# Side-chain replacements in a minibinder against a ricin B lectin domain

The target was a ricin B lectin domain-containing protein from *Rhizoctonia solani*.

Target sequence: MVELKDGCVYRVVNMSNHLLVAYAINQEIPGCWLTAQPYANGHYESRFKATSCPGDKWKFVVVDKPNLCVGFQGWVSGGLQILEDGGEGCHTEWAVDRKSGPSLVEIHANTDNGEACWTIPYMGPPGAAVELASSNGSPEQRWKFTMAVDS

Starting binder, the initial template: SEEEEELLFEVYAAIYAYLINELGMDAQEAWNILMKLKKNPDEELIENIYEYIKDALGDEYSEEEIERAFKSIMKN

All structures and outcomes described here were computed, and none was measured in a laboratory.

## 1. Ala27Ile

Ala27, in the binder's second helix, rested against target Pro38 and Pro126. Set against the template, the Ala27Ile variant was predicted to bind far more weakly. It could not be placed reliably on the target, probably because a branched side chain needs more room than the prolines allow.

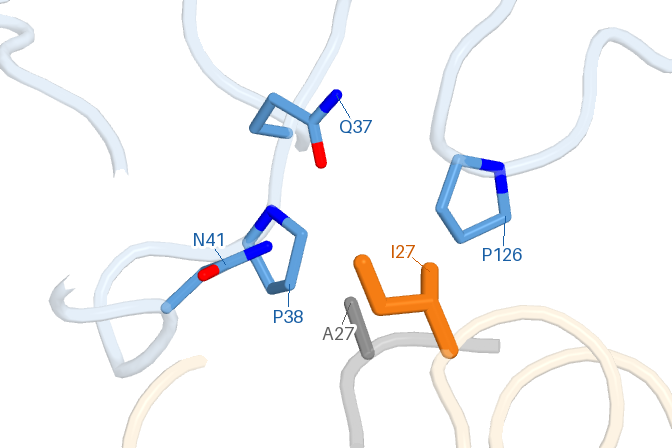
Ala27Ile near target Pro38 and Pro126, with the old side chain gray, the new one orange and target residues blue. Only one of the repeated predictions is pictured each time, with dashes for its possible hydrogen bonds; the text goes by what most predictions agree on, which may be fewer bonds.

## 2. Trp31His

Trp31, also in the second helix, lay across target Asn17, Leu19, Gly124, Pro125 and Pro126. The modelled interaction suffered with Trp31His. Histidine reached only the prolines, suggesting that its smaller, more polar ring covered this largely nonpolar patch poorly.

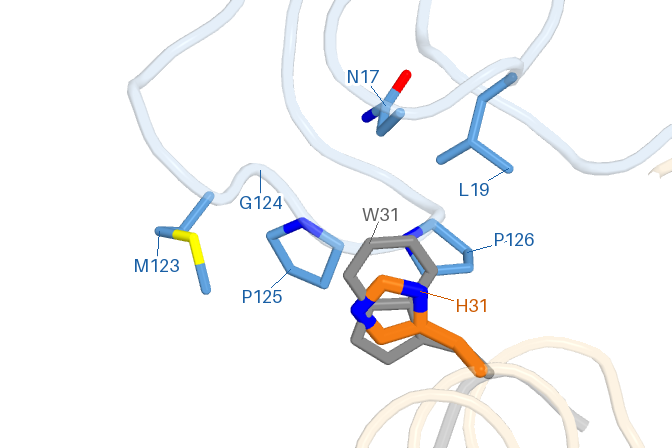
Trp31His near target Leu19, Pro125 and Pro126.

## 3. Glu6Met

In the binder's first helix, Glu6 formed a salt bridge with target Lys144 and a hydrogen bond with Thr146. According to the model, Glu6Met probably impaired recognition of the target. Methionine only grazed Lys144, and the missing carboxylate was the likely cause.

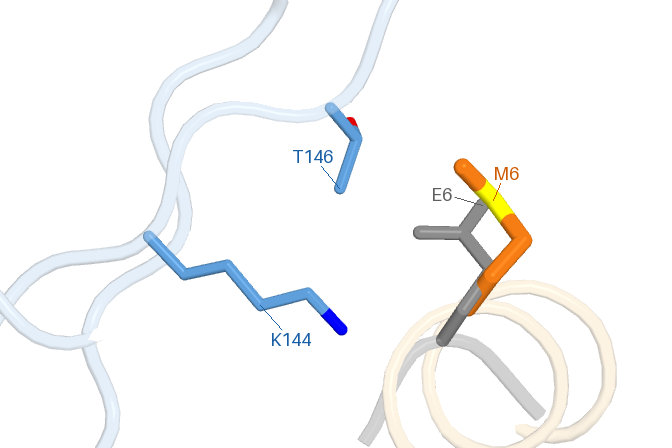
Glu6Met near target Lys144 and Thr146.

## 4. Glu6Asp/Phe9Ala/Tyr16Ser

Along the first helix, Glu6 paired with target Lys144, Phe9 touched target Val13, Leu20 and Thr146, and Tyr16 met target Leu19 and Pro38. With all three shortened, the binder was predicted to fall far below the template. No dependable binding mode emerged. Reduced reach and lost nonpolar surface could both have contributed.

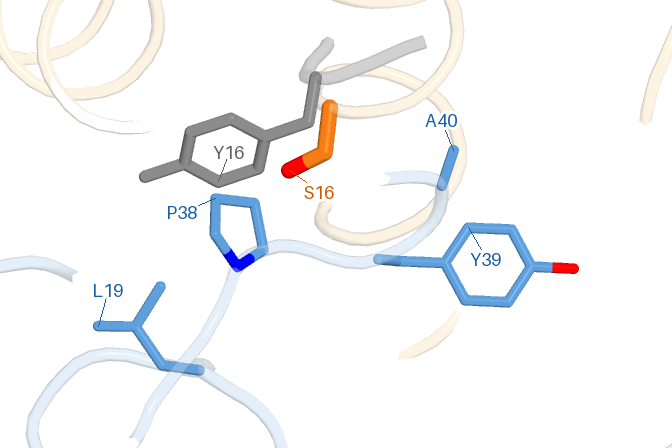
Tyr16Ser near target Leu19, Pro38 and Tyr39.

## 5. Phe9Val

The ring of Phe9 sat on target Val13, Leu20 and Thr146. Compared with the template, the Phe9Val variant showed superior predicted binding, and it became the new template.

Valine kept the contacts with target Val13 and Thr146, left Leu20, and gained Met15 and Lys144. Binder Glu2 now touched target Ser103, while binder Glu5 met target Leu104 and hydrogen-bonded to the Ser103 backbone. A compact hydrophobic side chain may have let this end of the helix settle better, although Glu6 lost its hydrogen bond to target Thr146.

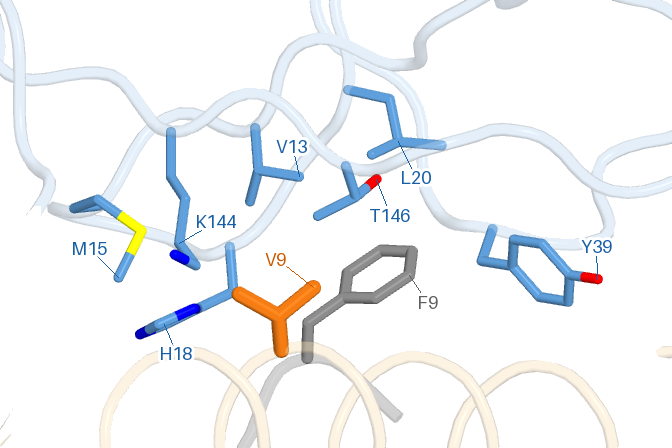
Phe9Val near target Val13, Met15, Lys144 and Thr146.

## 6. Ala13Met/Ala17Gln/Asn21Lys

Further along the first helix, Ala13 and Ala17 touched target Tyr39, and Asn21 brushed target Ala40. The computed interaction benefited from Ala13Met/Ala17Gln/Asn21Lys, and this variant became the template.

Met13 and Gln17 both lay against target Tyr39, and Lys21 made fuller contact with target Ala40. Binder Glu5 gained target Gly101, and Glu6 recovered its hydrogen bond to target Thr146. Longer side chains plausibly covered the Tyr39 loop better, but their separate contributions were unresolved.

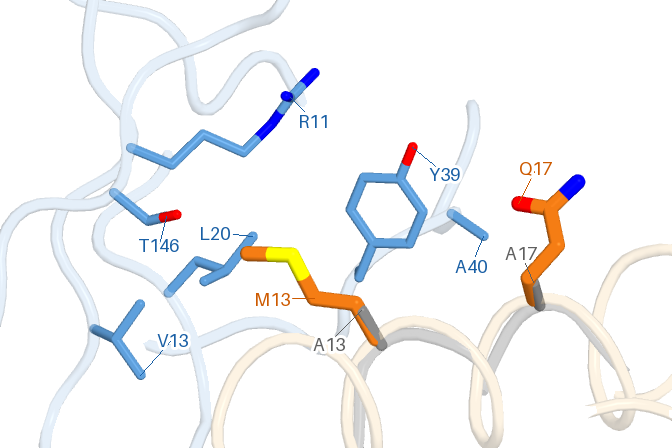
Ala13Met and Ala17Gln near target Tyr39 and Ala40.

## 7. Glu2Ile/Glu6His/Gln28Ile

Glu2 touched target Ser103, Glu6 bonded to target Lys144 and Thr146, and Gln28 skimmed target Pro125 and Pro126. In the model, Glu2Ile/Glu6His/Gln28Ile probably impaired recognition severely. The complex had no trustworthy arrangement. Removal of the Glu6 charge was one plausible contributor, given the Glu6Met result.

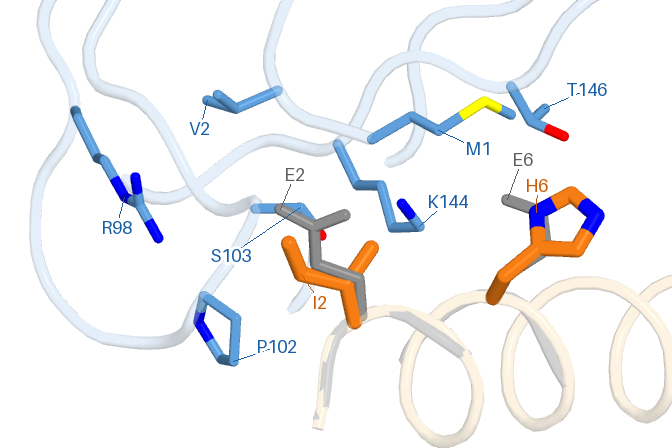
Glu2Ile and Glu6His, superimposed on the template's pose, near target Ser103, Lys144 and Thr146.

## 8. Glu2Leu/Ile20Arg/Lys21Asn

Glu2 lay against target Ser103, Ile20 against target Pro38 and Ala40, and Lys21 against that same alanine. With Glu2Leu/Ile20Arg/Lys21Asn in place, the binder was expected to underperform the template badly, and its position on the target was uncertain. Arginine may have been ill suited to a nonpolar contact, though it was not tested alone.

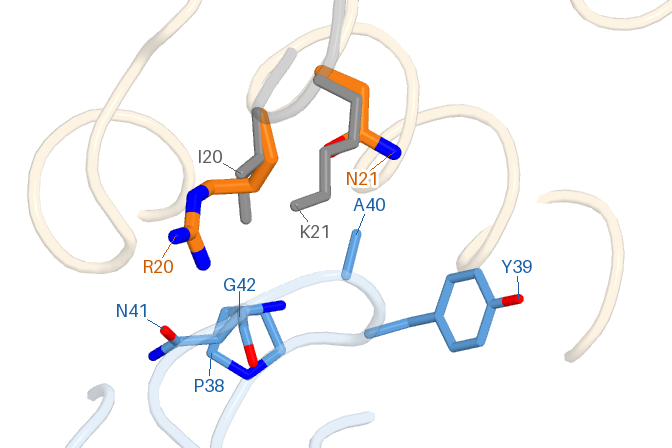
Ile20Arg and Lys21Asn, superimposed on the template's pose, near target Pro38 and Ala40.

## 9. Ala14Met

Ala14, in the first helix, made no consistent contact with the target. The predicted binding of the Ala14Met variant was indistinguishable from that of the template, which was retained. Methionine only brushed target Tyr39, apparently from the margin of the interface.

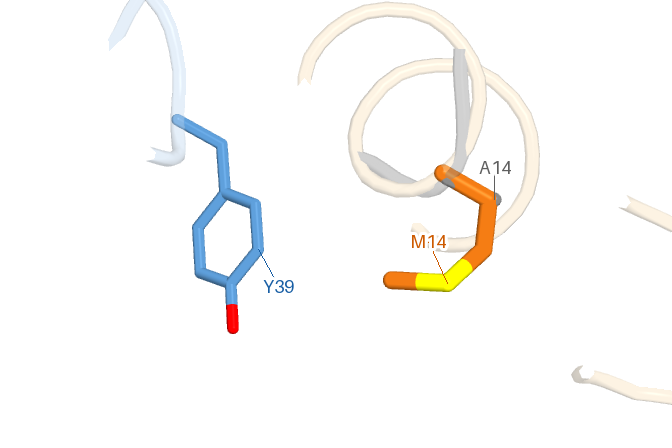
Ala14Met near target Tyr39.

## 10. Ala14Met/Gln28Met/Ala30Ser

Ala14 and the second-helix residue Ala30 had no regular partners, while Gln28 grazed target Pro125 and Pro126. The modelled interaction was essentially unaffected by Ala14Met/Gln28Met/Ala30Ser, and the template stayed.

Met14 settled on target Tyr39, Met28 covered the prolines and Ser30 just reached target Pro38, while binder Glu5 lost target Gly101. Added contact at the rim seemed to bring no net benefit.

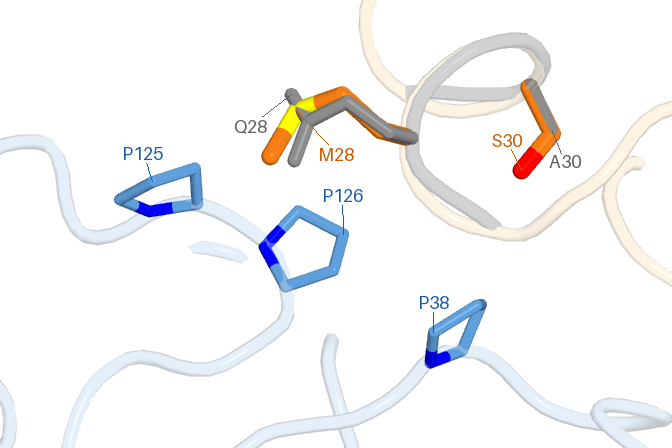
Gln28Met and Ala30Ser near target Pro38, Pro125 and Pro126.

## 11. Glu6His/Tyr16Val/Gln17Ile

Glu6 engaged target Lys144 and Thr146, Tyr16 spanned target Leu19, Pro38 and Tyr39, and Gln17 also touched that tyrosine. The model indicated that Glu6His/Tyr16Val/Gln17Ile probably impaired recognition greatly.

His6 barely reached its partners, Val16 and Ile17 touched only target Tyr39, and binder Ile20 lost target Pro38 and Ala40. New contacts, including a hydrogen bond from binder Tyr12 to the backbone of target His18, apparently could not offset the lost salt bridge and packing.

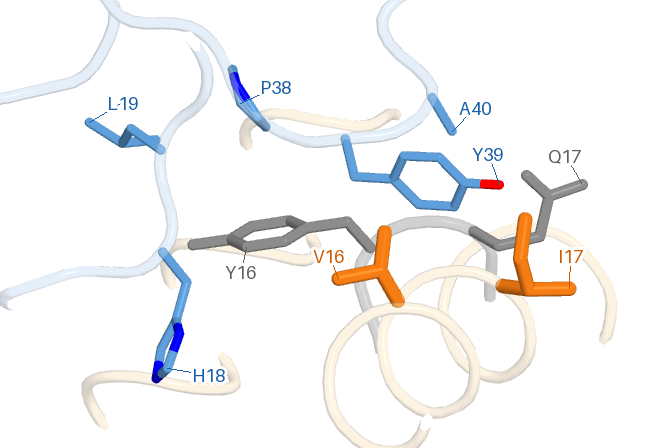
Tyr16Val and Gln17Ile near target Leu19, Pro38 and Tyr39.

## 12. Glu5Phe/Ile20Leu/Trp31Lys

Glu5 hydrogen-bonded to target Ser103 and nestled against Gly101, Pro102, Leu104 and Lys144. Ile20 met target Pro38 and Ala40, and Trp31 covered the patch around target Leu19 and Pro125. With Glu5Phe/Ile20Leu/Trp31Lys, the modelled binder appeared far weaker than the template and could not be docked with confidence. Phenylalanine cannot reproduce the glutamate's hydrogen bonds, and lysine puts charge on a nonpolar patch, so either could have contributed.

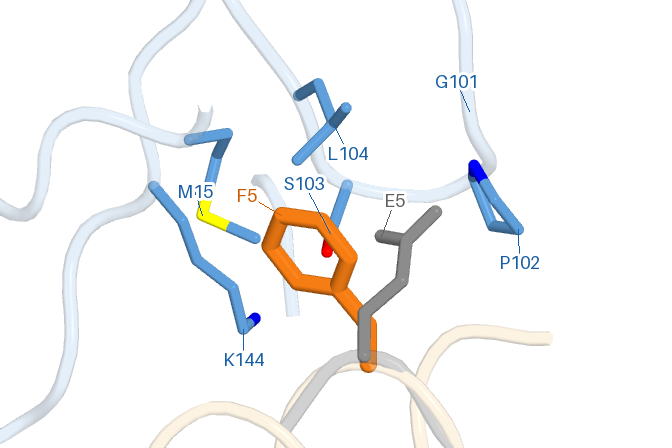
Glu5Phe, superimposed on the template's pose, near target Pro102, Ser103 and Leu104.

## 13. Tyr12Gln/Lys21Phe/Ala27Leu

Tyr12 leaned on target His18, Lys21 on target Ala40, and Ala27 on target Pro38 and Pro126. The Tyr12Gln/Lys21Phe/Ala27Leu variant was predicted to be far inferior to the template, with no well-defined complex. Crowding at position 27 would agree with the Ala27Ile result, although the other replacements may also have mattered.

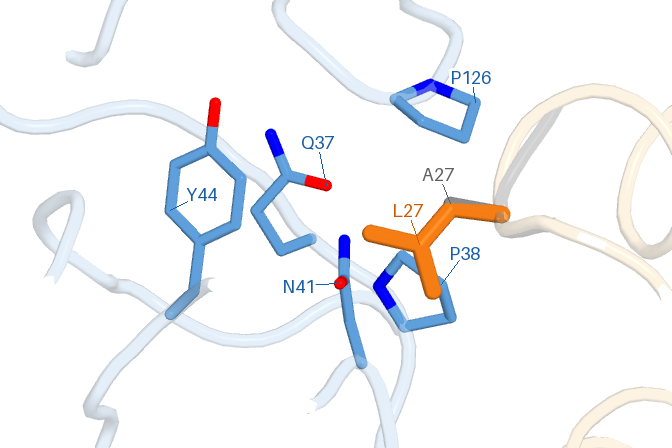
Ala27Leu, superimposed on the template's pose, near target Pro38 and Pro126.

## 14. Gln17Ala

Gln17 lay against target Tyr39, and this replacement restored the starting residue. The computed interaction was about the same with Gln17Ala, so the template kept its glutamine. Alanine still touched the tyrosine. The gain in variant 6 therefore probably owed more to Met13, Lys21 or both.

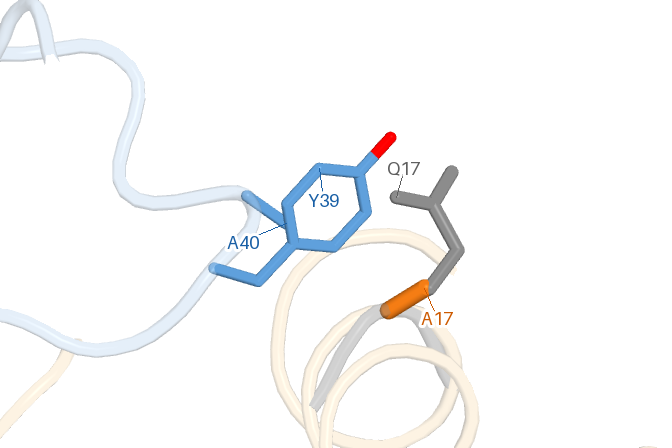
Gln17Ala near target Tyr39 and Ala40.

## 15. Tyr16Phe

Tyr16 contacted target Leu19, Pro38 and Tyr39. By the model's estimate, removing its hydroxyl group through Tyr16Phe probably impaired recognition.

Phenylalanine kept target Leu19 and Pro38 but lost Tyr39. Binder Gln17 and Lys21 formed hydrogen bonds to the backbone of target Asn41, and binder Ile20 reached target His43. Meanwhile, Lys21 left target Ala40, and binder Glu5 left target Gly101 and Leu104. The hydroxyl may have helped to seat the helix, but it had no identified hydrogen bond to the target that would explain this.

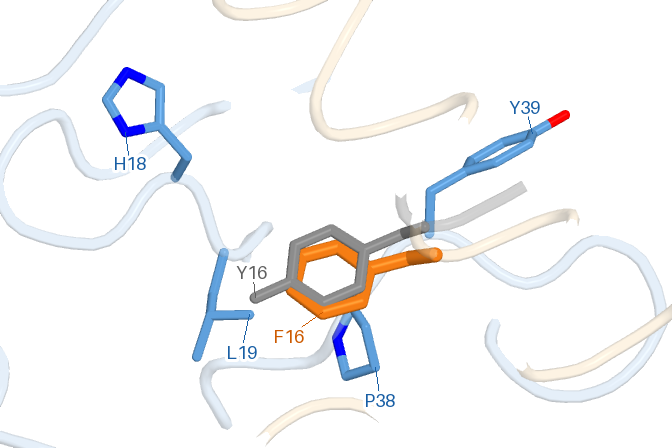
Tyr16Phe near target Leu19, Pro38 and Tyr39.

## 16. Trp31Phe

Trp31 covered target Asn17, Leu19, Gly124, Pro125 and Pro126. With Trp31Phe in place, the binder was predicted to roughly match the template, which was kept.

Phenylalanine gave up target Asn17 and Gly124, and binder Glu5 lost target Gly101. Unlike histidine, however, the new ring held target Leu19 along with the prolines. A hydrophobic ring spanning these residues thus seemed sufficient.

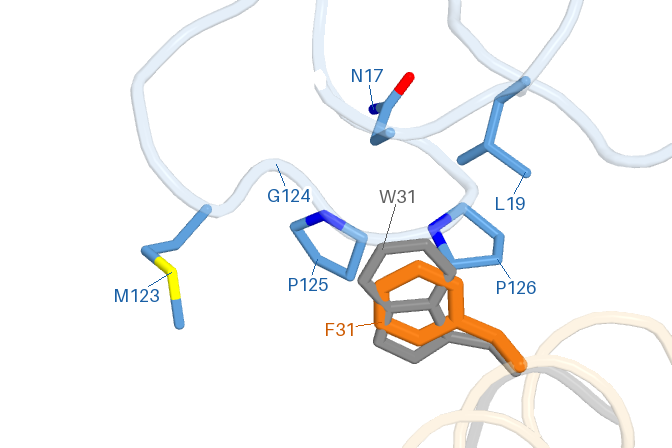
Trp31Phe near target Leu19, Pro125 and Pro126.

## 17. Glu2Leu/Glu6Tyr/Tyr16Thr

Glu2 touched target Ser103, Glu6 paired with target Lys144, and Tyr16 lay on target Leu19, Pro38 and Tyr39. Predicted binding of the Glu2Leu/Glu6Tyr/Tyr16Thr variant was much poorer than the template's, and no reliable orientation was found. It lacked both the Glu6 carboxylate and the Tyr16 ring, which may together have loosened the first helix from the target.

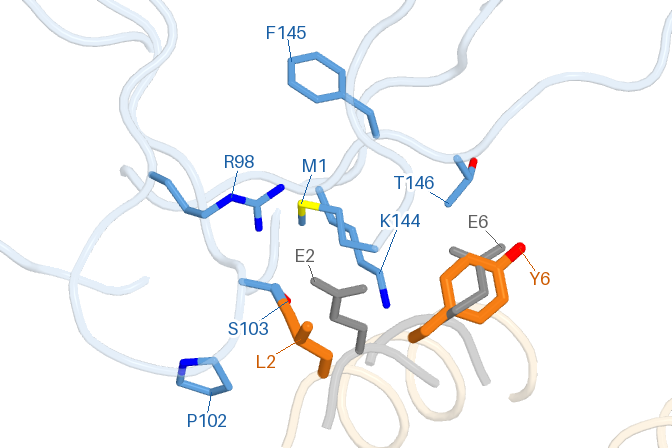
Glu2Leu and Glu6Tyr near target Ser103, Lys144 and Thr146.

## 18. Glu5Ala/Glu6His/Gln17Met

Glu5 hydrogen-bonded to target Ser103, Glu6 bonded to target Lys144 and Thr146, and Gln17 touched target Tyr39. The modelled interaction suffered greatly with Glu5Ala/Glu6His/Gln17Met.

Ala5 only grazed target Lys144, His6 met it without a salt bridge, and Met17 stayed on target Tyr39. Binder Val9 lost target Thr146, and binder Tyr16 lost target Tyr39. The loss of the glutamates' polar bonds was the likeliest explanation.

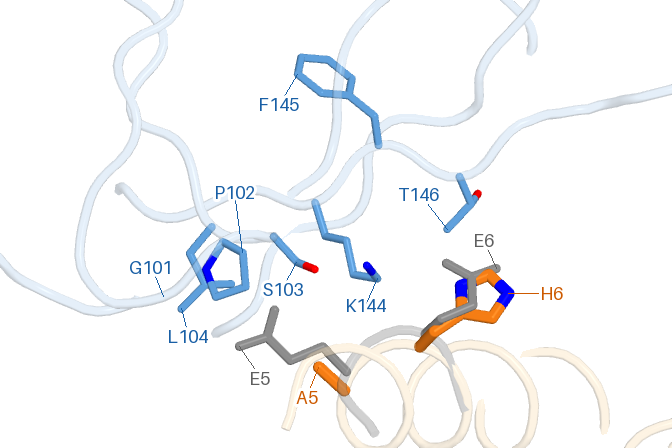
Glu5Ala and Glu6His near target Ser103, Lys144 and Thr146.

## The final design

The best design was variant 6, which carried Phe9Val/Ala13Met/Ala17Gln/Asn21Lys relative to the start. Its interface was modelled with confidence, and its predicted binding was far better than that of the starting binder.

Final sequence: SEEEEELLVEVYMAIYQYLIKELGMDAQEAWNILMKLKKNPDEELIENIYEYIKDALGDEYSEEEIERAFKSIMKN

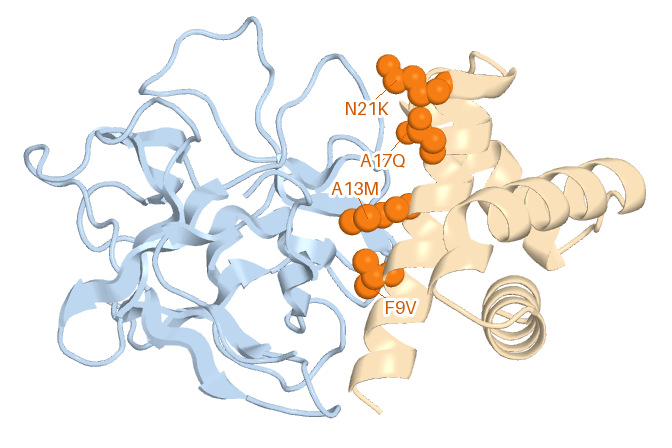
The final complex, with the target pale blue, the binder pale orange and side chains that differ from the start as orange spheres.

Near the start of the first helix, the predictions favored glutamate at binder position 6, facing target Lys144 and Thr146. Glutamate at position 5, bonded to target Ser103, also seemed worth keeping, although it was only replaced in combination. At position 9, compact valine was preferred to phenylalanine against target Val13 and Met15.

Further along, they favored tyrosine at position 16, spanning target Leu19, Pro38 and Tyr39, and supported Met13 and Lys21 jointly against target Tyr39 and Ala40. Tyr12 and Ile20 supplied further packing but were never tested singly. Positions 14 and 17 tolerated the single replacements tried.

In the second helix, the predictions favored small alanine at position 27, between target Pro38 and Pro126, and tryptophan or phenylalanine at position 31, over target Leu19, Pro125 and Pro126. They argued against bulk at position 27, a polar residue at 31, loss of the charge at 6 and any trimming of Tyr16.